# Antibody substitutions against a Branchiibius polyketide cyclase

This site on a Branchiibius polyketide cyclase poses a mixed chemical problem. Exposed strands and a neighbouring helix place small hydrophobic side chains among acidic and basic ones, so a binder must cover the greasy spots without burying unpartnered charges. The structures and outcomes here are computational predictions about the interface, not measurements.

Target sequence: MVTTERTFRVNVPVERARAYLRDFANAIDWDPGTVSCVQQDDGPIAQGTKWDNVSEVFGRKTDLTYELTRDDPQRIIFKGTNKTATSIDDITLTEIGDGALDLRYRSEVTFNGIAKVASPFLKVAFTKIAAEMERDMPGIIEQKA

Starting antibody Fv: VH: QVQLVQSGAEVKKPGSSVKVSCKASGGSSNNLAISWVRQAPGQGLEWMGWILPSNGKTNYAQKFQGRVIITADESSNTAYMELNSLKSEDTAVYYCAKGYVYTKYLSSITTVSPPRIWGQGTMVTVSS VL: DIVLTQTPLSLPVSLGDQASISCRSSQSLQYTEDSDLLHWYLQKPGQSPKLLIYKASKRFSGVPDRFSGSGSGTDFTLKISRVEAEDLGVYFCSQNDEDYPITFGAGTKLELK

Backbone model:
């Protein structure tokens, strides 16, 4: 299991940030690893909504199916799966006051077969991605939410 | 529930133009892509082009370059397809179809989903 | 342009039969290790096309599980495990490769014997 966690300030109201983030199709804006992310159905977003995600890691594209497994006012969890990996993206939104929030982004990725051998190298790569998200997500959310 | 409602059937003379409308209602309007596809009587499906209503970006099939103009009015959720210099072989049912298109932030690459929801079709008959 | 060749062009069946429709692409449609940009549509008489299967093998929302897709690269198959009256019509394969214009196969008419 490879785990990263970052907490950073975003200067938008929690309601606006939640509305933007609960639509996982928007991950193409803020996740450097996402190539495409398309909702499987055309219905409103709700708990159980699924997306076809294509991610690129180490120059290799892979498909995942993501599901919105928790859809609370202050907590959003996405679970991505394919034959080789499980990804949990756990987002907590904490209101700070007047139009600002603290965003905690926790990522947990578990790999089949080689997870124990590749973990140190994957930890470095995912730590870099987490740092990029911490740097860039506030501005992206503030512009797009 | 997502719906695409197209304008009614038209009868046109050779050399004229037609403009078909496609109004989207229901469902998400984020990252919308509208494709136009035609089907001549008893024939298969032929893609004409797509538009991103949010910014007006288009992509046309080479066969229709110079004859087709696809536009959108985001405020009314309506896309339009105009086909100029009509000939009898342009007699067909014209469909609009909704898909999703995503452009990765800071990238010129456009990724398009397959068309998923289709309008009812608009019959255009070109005869003298 | 990518040419999609469907076989057969006409497939007579009885209700309850298994049906199998083939689509061959002039170029590989492989996108990832696990997905190909090949899709299947059904057009019932007098209706617009409806998406059935996307990325070769995934059923679109609301599509019955009697429909299945398989294949990779250049060769793809749509199967119907038990044909019902509502399944009659014309089946089209389609591709949306990033580098090429969207194209469709010529269609396969599924009809009663």
């Amino acid at each position: 299991m490879v785990t990263t966690e970052r907490t950073f300030r975003v200067n938008v109201p929690v309601e606006r940030a939640r509305a933007y983030l609960r639509d996982f199709a928007n991950a193409i804006d803020w996740d450097p690893g996402t190539v495409s992310c398309v909702q499987q159905d055309d219905g409103p977003i709700a708990q159980g909504t699924k997306w076809d995600n294509v991610s690129e890691v180490f120059g290799r594209k892979t498909d995942l199916t993501y599901e919105l497994t928790r859809d609370d006012p202050q907590r959003i969890i996405f679970k991505g799966t394919n034959k080789t990996a499980t990804s949990i993206d756990d987002i907590t939104l904490t209101e700070i006051g007047d139009g600002a929030l603290d965003l905690r982004y926790r990522s947990e990725v578990t790999f089949n077969g080689i997870a124990k051998v590749a973990s140190p190298f994957l930890k470095v790569a995912f730590t870099k991605i987490a740092a990029e998200m911490e740097r860039d997500m506030p501005g992206i959310i503030e512009q797009k939410a | 529930q997502v719906q695409l409602v197209q304008s009614g059937a038209e009868v046109k003379k050779p050399g004229s133009s037609v403009k078909v409308s496609c109004k989207a209602s229901g469902g998400s309007s984020n990252n919308l892509a509208i494709s136009w596809v035609r089907q001549a009587p008893g024939q298969g499906l032929e893609w004409m082009g797509w538009i991103l209503p949010s910014n007006g970006k288009t992509n046309y099939a080479q066969k229709f370059q110079g004859r087709v103009i696809i536009t959108a009015d985001e405020s009314s959720n309506t896309a339009y397809m105009e086909l100029n210099s009509l000939k009898s072989e342009d007699t067909a049912v014209y469909y609009c179809a909704k898909g999703y298109v995503y452009t990765k932030y800071l990238s010129s690459i456009t990724t398009v989903s397959p068309p998923r929801i289709w309008g009812q079709g608009t019959m255009v008959t070109v005869s003298s | 342009d990518i040419v999609l060749t469907q076989t057969p062009l006409s497939l007579p069946v009885s209700l309850g039969d298994q049906a199998s429709i083939s689509c061959r692409s002039s170029q590989s449609l492989q996108y990832t290790e696990d997905s190909d940009l090949l899709h299947w549509y059904l057009q019932k008489p007098g209706q617009s096309p409806k998406l059935l299967i996307y990325k070769a093998s995934k059923r679109f929302s609301g599509v019955p599980d009697r429909f299945s897709g398989s294949g990779s690269g250049t060769d793809f198959t749509l199967k119907i495990s038990r044909v019902e009256a509502e399944d009659l019509g014309v089946y089209f394969c389609s591709q949306n490769d990033e580098d090429y214009p969207i194209t469709f196969g010529a269609g396969t008419k599924l009809e009663l014997k």

Numbering runs sequentially along each chain. Antibody residues are labelled heavy or light. Each mutant is built on, and compared with, the working design, the best one so far. Substitutions arrive in groups, so none can be credited or blamed alone.

## Heavy Tyr102Lys, Lys104Tyr, Arg116Leu; light Phe60Ser

Heavy Tyr102 rests on target Ile28, Cys37 and Val38. Heavy Lys104 and Arg116 hydrogen-bond to target backbone, the arginine also pairing with target Asp42, which light Phe60 grazes. These substitutions make predicted binding much weaker. No reliable pose emerges, perhaps because a charge lands on hydrophobic surface while backbone hydrogen bonds disappear.

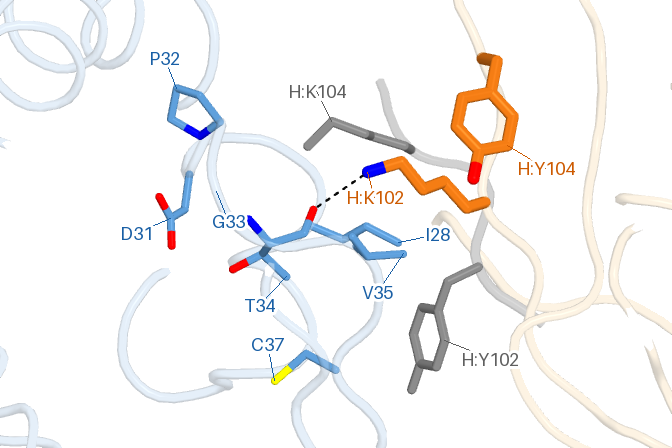
Heavy Tyr102Lys and Lys104Tyr appear near target Ile28, Pro32 and Thr34, with old side chains gray, new ones orange and target residues blue. Each close-up shows one of several predicted models, with close polar atoms joined by dashes; the text follows the consensus of the predictions, so the two can differ.

## Heavy Gly27Arg, Tyr102Leu, Arg116His; light Lys55Leu

Heavy Gly27 has no steady contact, heavy Tyr102 covers the hydrophobic patch, and heavy Arg116 and light Lys55 pair with target Asp42 and Asp63, respectively. Put simply, this mutant is predicted to stick far less tightly. Its placement is uncertain, but both aspartates plausibly lose a positive partner.

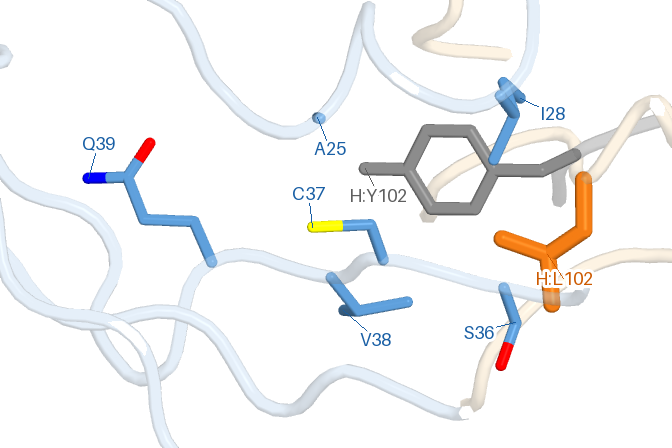
Heavy Tyr102Leu is shown with target Ile28, Cys37 and Val38.

## Heavy Lys104Ala, Thr111Ile; light Thr32Leu

Heavy Lys104 hydrogen-bonds to the backbone of target Pro32 and Thr34, while heavy Thr111 makes no lasting contact. Light Thr32 touches target Lys61 and hydrogen-bonds to target Asp63. The predicted affinity trails the working design's by a wide margin. No dependable pose results; alanine and leucine side chains cannot supply those hydrogen bonds, which may matter.

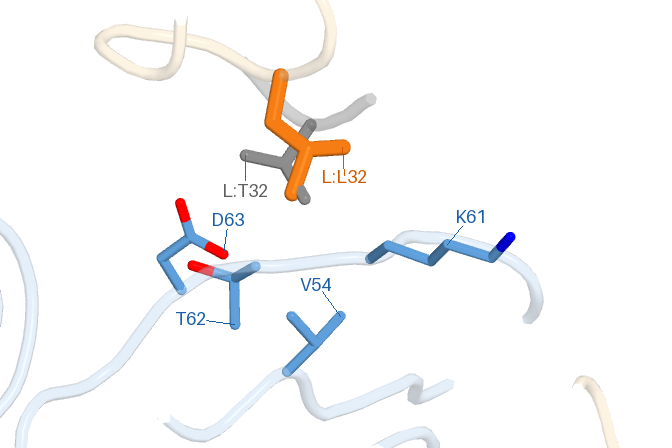
Light Thr32Leu is shown with target Val54, Lys61 and Asp63.

## Heavy Asn30Lys, Tyr102Phe, Thr111Ser

Heavy Asn30 brushes target Asp23, heavy Tyr102 lies on the patch around target Val38, and heavy Thr111 has no steady partner. Engineered into the working design, these substitutions tighten modelled binding, and all are carried forward.

Heavy Lys30 forms a salt bridge with target Asp29, despite nearby target Lys144. Heavy Phe102 keeps the tyrosine's contacts and adds target Ser36, which heavy Ser111 also brushes. Heavy Tyr105 leaves target Asp29. The new charge pair and retained ring are plausible contributors.

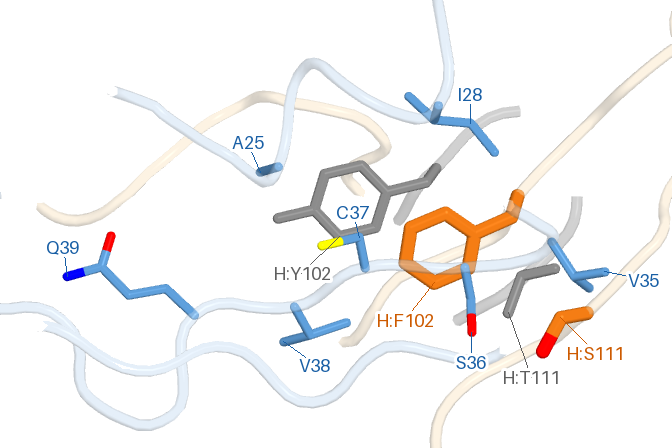
Heavy Tyr102Phe and Thr111Ser are shown with target Ile28, Ser36 and Val38.

## Heavy Asn31Leu, Arg116Val; light Glu98Asp

Heavy Asn31 and light Glu98 only graze target Ile28 and Lys61, respectively. Heavy Arg116 now hydrogen-bonds to the backbone of target Gln39. The prediction is that these substitutions probably leave the antibody binding much less tightly. The pose is unresolved, and valine's inability to replace the arginine's hydrogen bond is one possible cause.

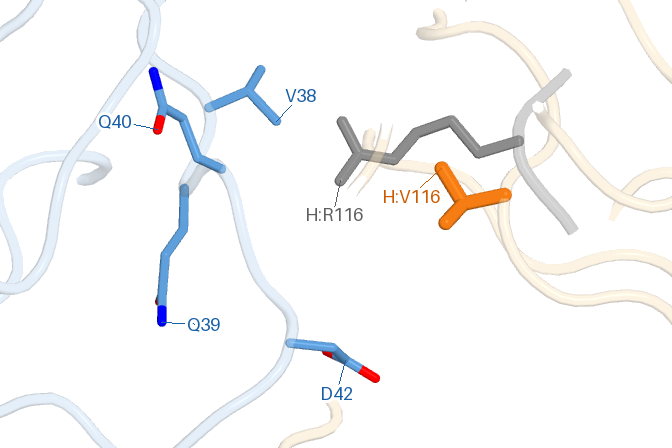
Heavy Arg116Val is shown with target Gln39, Gln40 and Asp42.

## Heavy Thr103Tyr, Ser111Leu; light Tyr31His

Heavy Thr103 skims target Ile28, heavy Ser111 skims target Val35 and Ser36, and light Tyr31 lies against target Val54 and Lys61. The combination makes computed binding much weaker.

Heavy Tyr103 gains nothing, heavy Leu111 loses contact, and light His31 retains only target Val54. The smaller ring may cover too little, and a new salt bridge from heavy Lys104 to target Glu56 does not compensate.

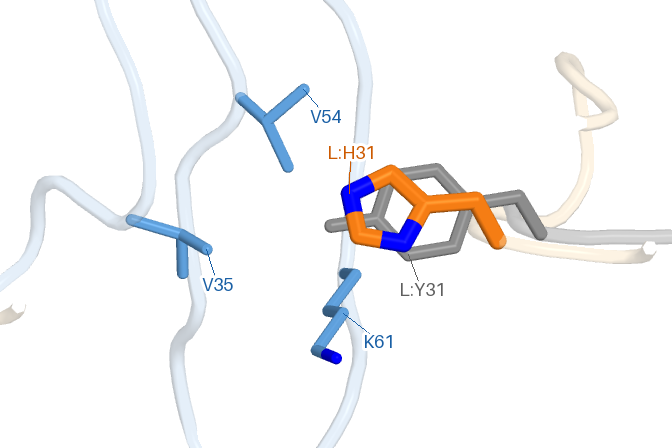
Light Tyr31His is shown with target Val54 and Lys61.

## Heavy Asn31Gly, Tyr100Thr, Lys104Ser; light Glu98Asp

Heavy Tyr100 covers target Val38. Heavy Lys104 touches target Ile28 and hydrogen-bonds to the backbone of target Asp31 and Thr34. Heavy Asn31 and light Glu98 make glancing contacts. Put simply, the mutant is expected to stick much less tightly.

Heavy Ser104 loses the hydrogen bonds, and the other replacements make no steady contact. The shorter side chains probably cannot reach.

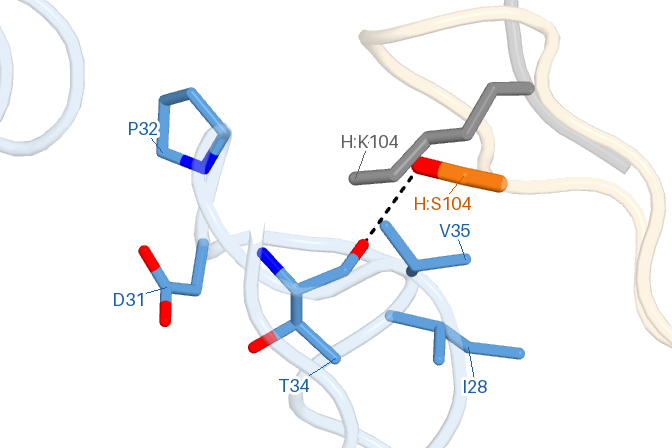
Heavy Lys104Ser is shown with target Ile28, Asp31 and Thr34.

## Heavy Lys30Leu; light Tyr31Glu, Glu33Tyr

Heavy Lys30 pairs with target Asp29, light Glu33 pairs with target Arg60, and light Tyr31 covers target Val54 and Lys61. The modelled affinity falls far below that of the working design.

Both salt bridges vanish, and light Glu31 keeps target Val54 but sits near the like charge of target Asp63. Poorer charge matching is a likely explanation.

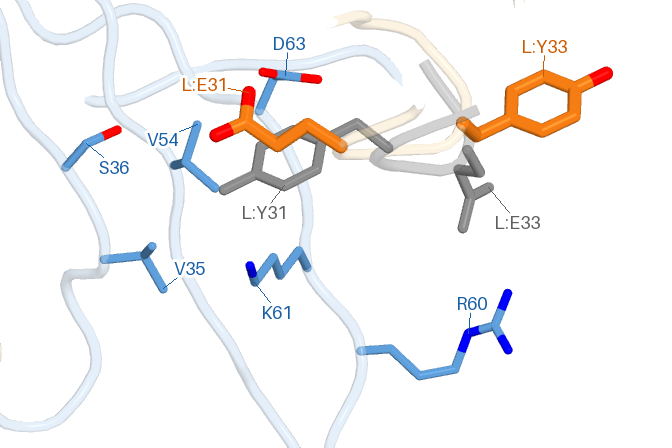
Light Tyr31Glu and Glu33Tyr are shown with target Val54, Arg60 and Asp63.

## Heavy Tyr100Phe, Phe102Ile, Arg116Lys; light Tyr31Phe

Heavy Tyr100 and Phe102 share target Val38, the latter also reaching target Ile28, Ser36 and Cys37. Heavy Arg116 binds the target Gln39 backbone, and light Tyr31 meets target Val54 and Lys61. Introduced together, these substitutions greatly loosen predicted binding.

Both new phenylalanines and the lysine preserve their contacts. Heavy Ile102, however, loses target Ile28 and Cys37, and heavy Lys30 loses its salt bridge. A branched side chain may span this patch less well than a ring.

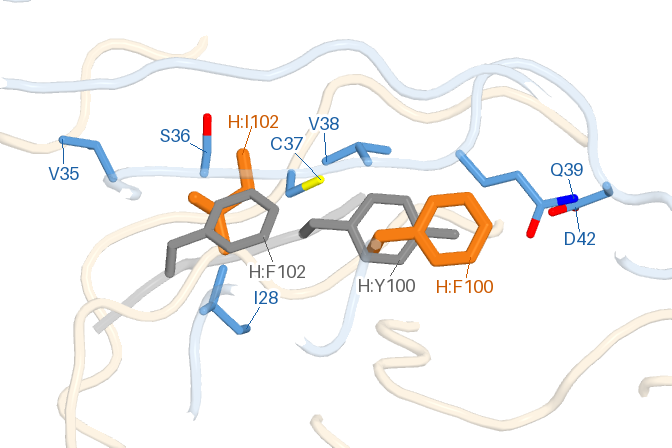
Heavy Phe102Ile and Tyr100Phe are shown with target Ile28, Cys37 and Val38.

## Heavy Tyr100Leu, Arg116Tyr; light Thr32Leu, Ser61Asp

Heavy Tyr100 contacts target Val38, heavy Arg116 the target Gln39 backbone, and light Thr32 target Lys61 and Asp63. Light Ser61 grazes target Gln40 and Asp41. This mutant probably binds far less tightly, according to the prediction. It has no trustworthy pose; lost hydrogen bonds and an acid introduced near target Asp41 could both contribute.

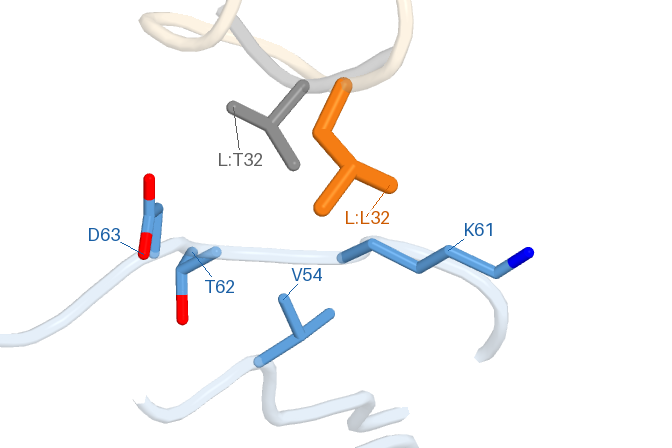
Light Thr32Leu is shown with target Lys61, Thr62 and Asp63.

## Heavy Ser28Asn, Gly99Met, Tyr105Pro

None of the three original residues steadily touches the target in the working design. The substitutions make predicted binding stronger and are kept.

Heavy Asn28 hydrogen-bonds to target Asp23, and the unchanged heavy Lys98 gains a salt bridge with target Asp42. Heavy Met99 and Pro105 make no steady contact, so any contribution is presumably indirect, perhaps through loop shape.

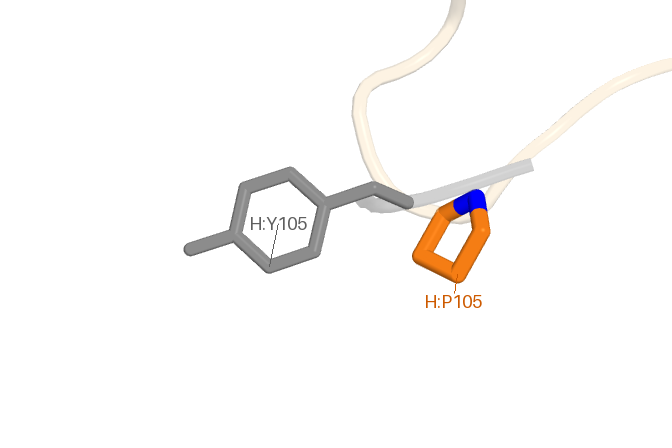
Heavy Tyr105Pro is shown with no target residue close enough to draw.

## Heavy Lys30Met; light Tyr31Glu, Thr32Pro, Ser35Thr

Heavy Lys30 pairs with target Asp29, light Tyr31 covers target Val54 and Lys61, and light Thr32 and Ser35 hydrogen-bond to target Asp63. Put simply, the modelled antibody sticks far less tightly.

Heavy Met30 and light Glu31 disengage, light Pro32 keeps only target Lys61, and heavy Asn28 loses its hydrogen bond. Light Thr35 still bonds to target Asp63, suggesting the trouble lies in those other losses.

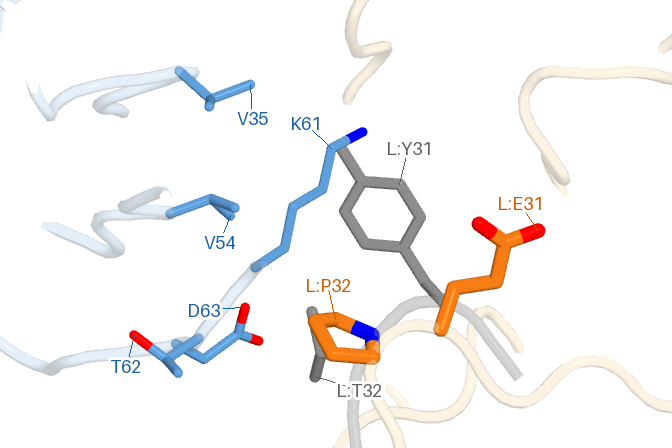
Light Thr32Pro and Tyr31Glu are shown with target Val54, Lys61 and Asp63.

## Heavy Pro115Leu, Ile117Asn; light Asp97Leu, Glu98Pro

Heavy Ile117 brushes target Asp42, and the other three have no stable contact. The computed affinity exceeds that of the working design, which takes on all four.

The replacements add no contacts themselves. Elsewhere, heavy Lys30 reaches target Ile28, heavy Ser111 hydrogen-bonds to target Ser36, and light Thr32 meets target Val54. Heavy Tyr100 loses a hydrogen bond to target Asp42, and heavy Phe102 leaves target Cys37. The contacts do not clearly explain the gain; loop reshaping or removing acids opposite a largely acidic site might.

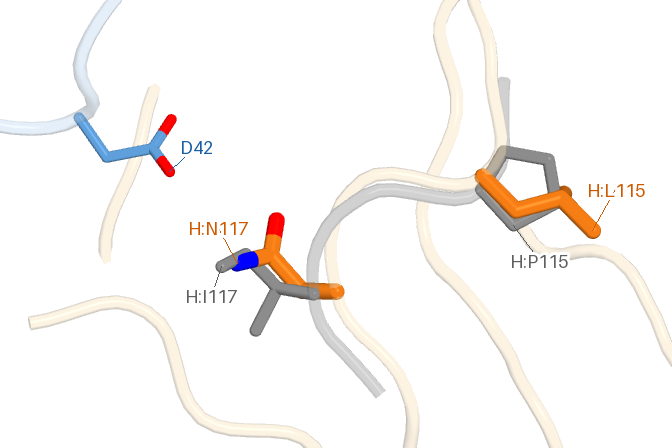
Heavy Ile117Asn and Pro115Leu are shown with target Asp42.

## Heavy Lys30His; light Asp34Tyr, Ser35Glu

Heavy Lys30 touches target Asn26 and Ile28 and pairs with target Asp29. Light Asp34 hydrogen-bonds to the backbone of target Asp63 despite their like charges, and light Ser35 bonds to its side chain. Engineered into the working design, these substitutions loosen predicted binding.

Light Tyr34 gains target Asn82, Lys83 and Thr84, but heavy His30 disengages. Light Glu35 puts negative charge beside target Asp63, which loses its salt bridge with light Lys55. These electrostatic costs seem to outweigh the added surface.

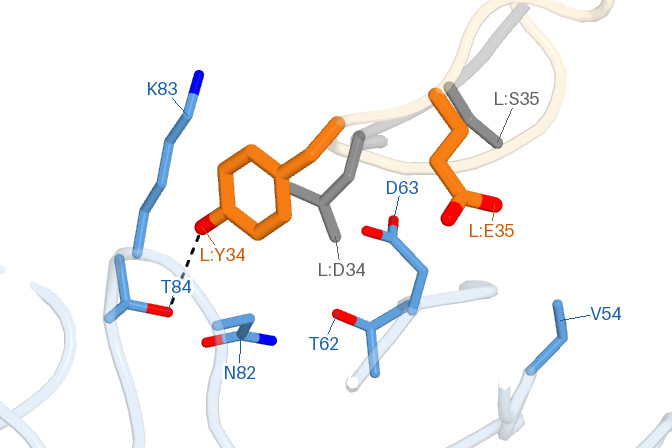
Light Asp34Tyr and Ser35Glu are shown with target Asp63, Asn82 and Thr84.

## Heavy Phe102Asn, Thr110Pro; light Ser35Gly

Heavy Phe102 spans target Ile28, Ser36 and Val38, heavy Thr110 grazes target Val35, and light Ser35 hydrogen-bonds to target Asp63. The substitutions probably leave modelled binding much weaker.

Heavy Asn102 retains only target Ile28, heavy Pro110 loses contact, and light Gly35 lacks the bonding hydroxyl. Heavy Asn28 and Lys30 also lose contacts. A small amide is likely a poor cover for the hydrophobic patch.

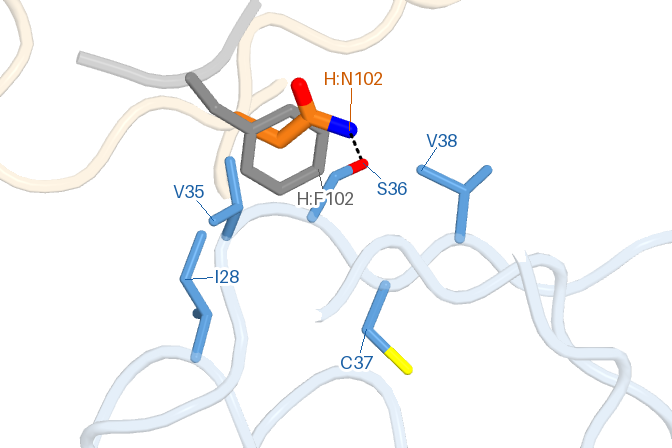
Heavy Phe102Asn is shown with target Ile28, Ser36 and Val38.

## Heavy Tyr100Glu; light Thr32Arg, Ser35Ala, Tyr54Asn

Heavy Tyr100 rests on target Val38, light Thr32 and Ser35 hydrogen-bond to target Asp63, and light Tyr54 lies against and bonds to target Asp52. These substitutions make predicted binding much weaker. No credible pose appears, possibly because both hydroxyls at target Asp63 are gone and an acid replaces a ring near target Asp42.

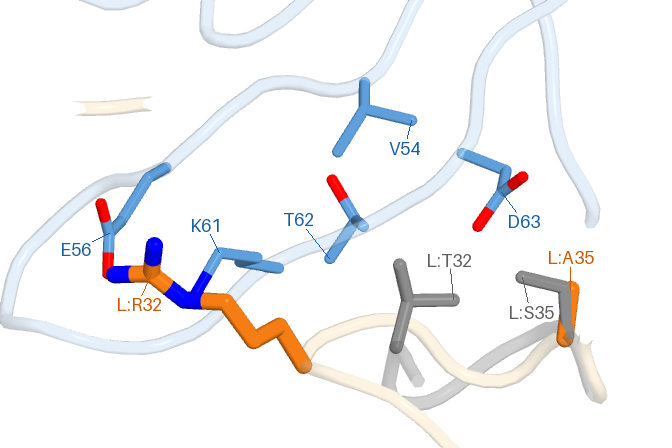
Light Thr32Arg and Ser35Ala, laid onto the earlier design's pose, are shown with target Lys61 and Asp63.

## The resulting design

The best design carries heavy Ser28Asn, Asn30Lys, Gly99Met, Tyr102Phe, Tyr105Pro, Thr111Ser, Pro115Leu and Ile117Asn, with light Asp97Leu and Glu98Pro. It is predicted to bind far better than the start, with a confidently modelled interface.

Final sequence: VH: QVQLVQSGAEVKKPGSSVKVSCKASGGNSKNLAISWVRQAPGQGLEWMGWILPSNGKTNYAQKFQGRVIITADESSNTAYMELNSLKSEDTAVYYCAKMYVFTKPLSSITSVSPLRNWGQGTMVTVSS VL: DIVLTQTPLSLPVSLGDQASISCRSSQSLQYTEDSDLLHWYLQKPGQSPKLLIYKASKRFSGVPDRFSGSGSGTDFTLKISRVEAEDLGVYFCSQNLPDYPITFGAGTKLELK

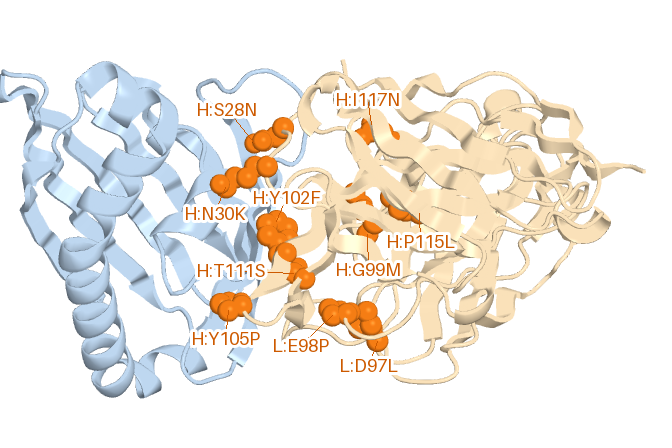
The final complex shows the target in pale blue, the antibody in pale orange and side chains differing from the start as orange spheres.

## What this target wants

The predictions favor aromatic cover for the hydrophobic spots: heavy Phe102 and Tyr100 around target Ile28 and Val38, and light Tyr31 over target Val54 and Lys61.

They also favor matched charges. Heavy Lys30 meets target Asp29, heavy Lys98 and Arg116 meet target Asp42, light Lys55 meets target Asp63, light Lys58 meets target Asp52, and light Glu33 meets target Arg60. Neutral hydrogen-bond donors complete the interface: light Thr32 and Ser35 at target Asp63, light Tyr54 at target Asp52, heavy Asn28 at target Asp23, and heavy Ser111 at target Ser36.

With the caveat that no substitution is tested alone, the predictions argue against a non-aromatic residue at heavy 102, new acids near target Asp63, and replacing heavy Lys30, Tyr100, Lys104 or Arg116, or light Tyr31 or Thr32. The favored changes instead fall mostly at loop positions that previously had little or no contact with the target.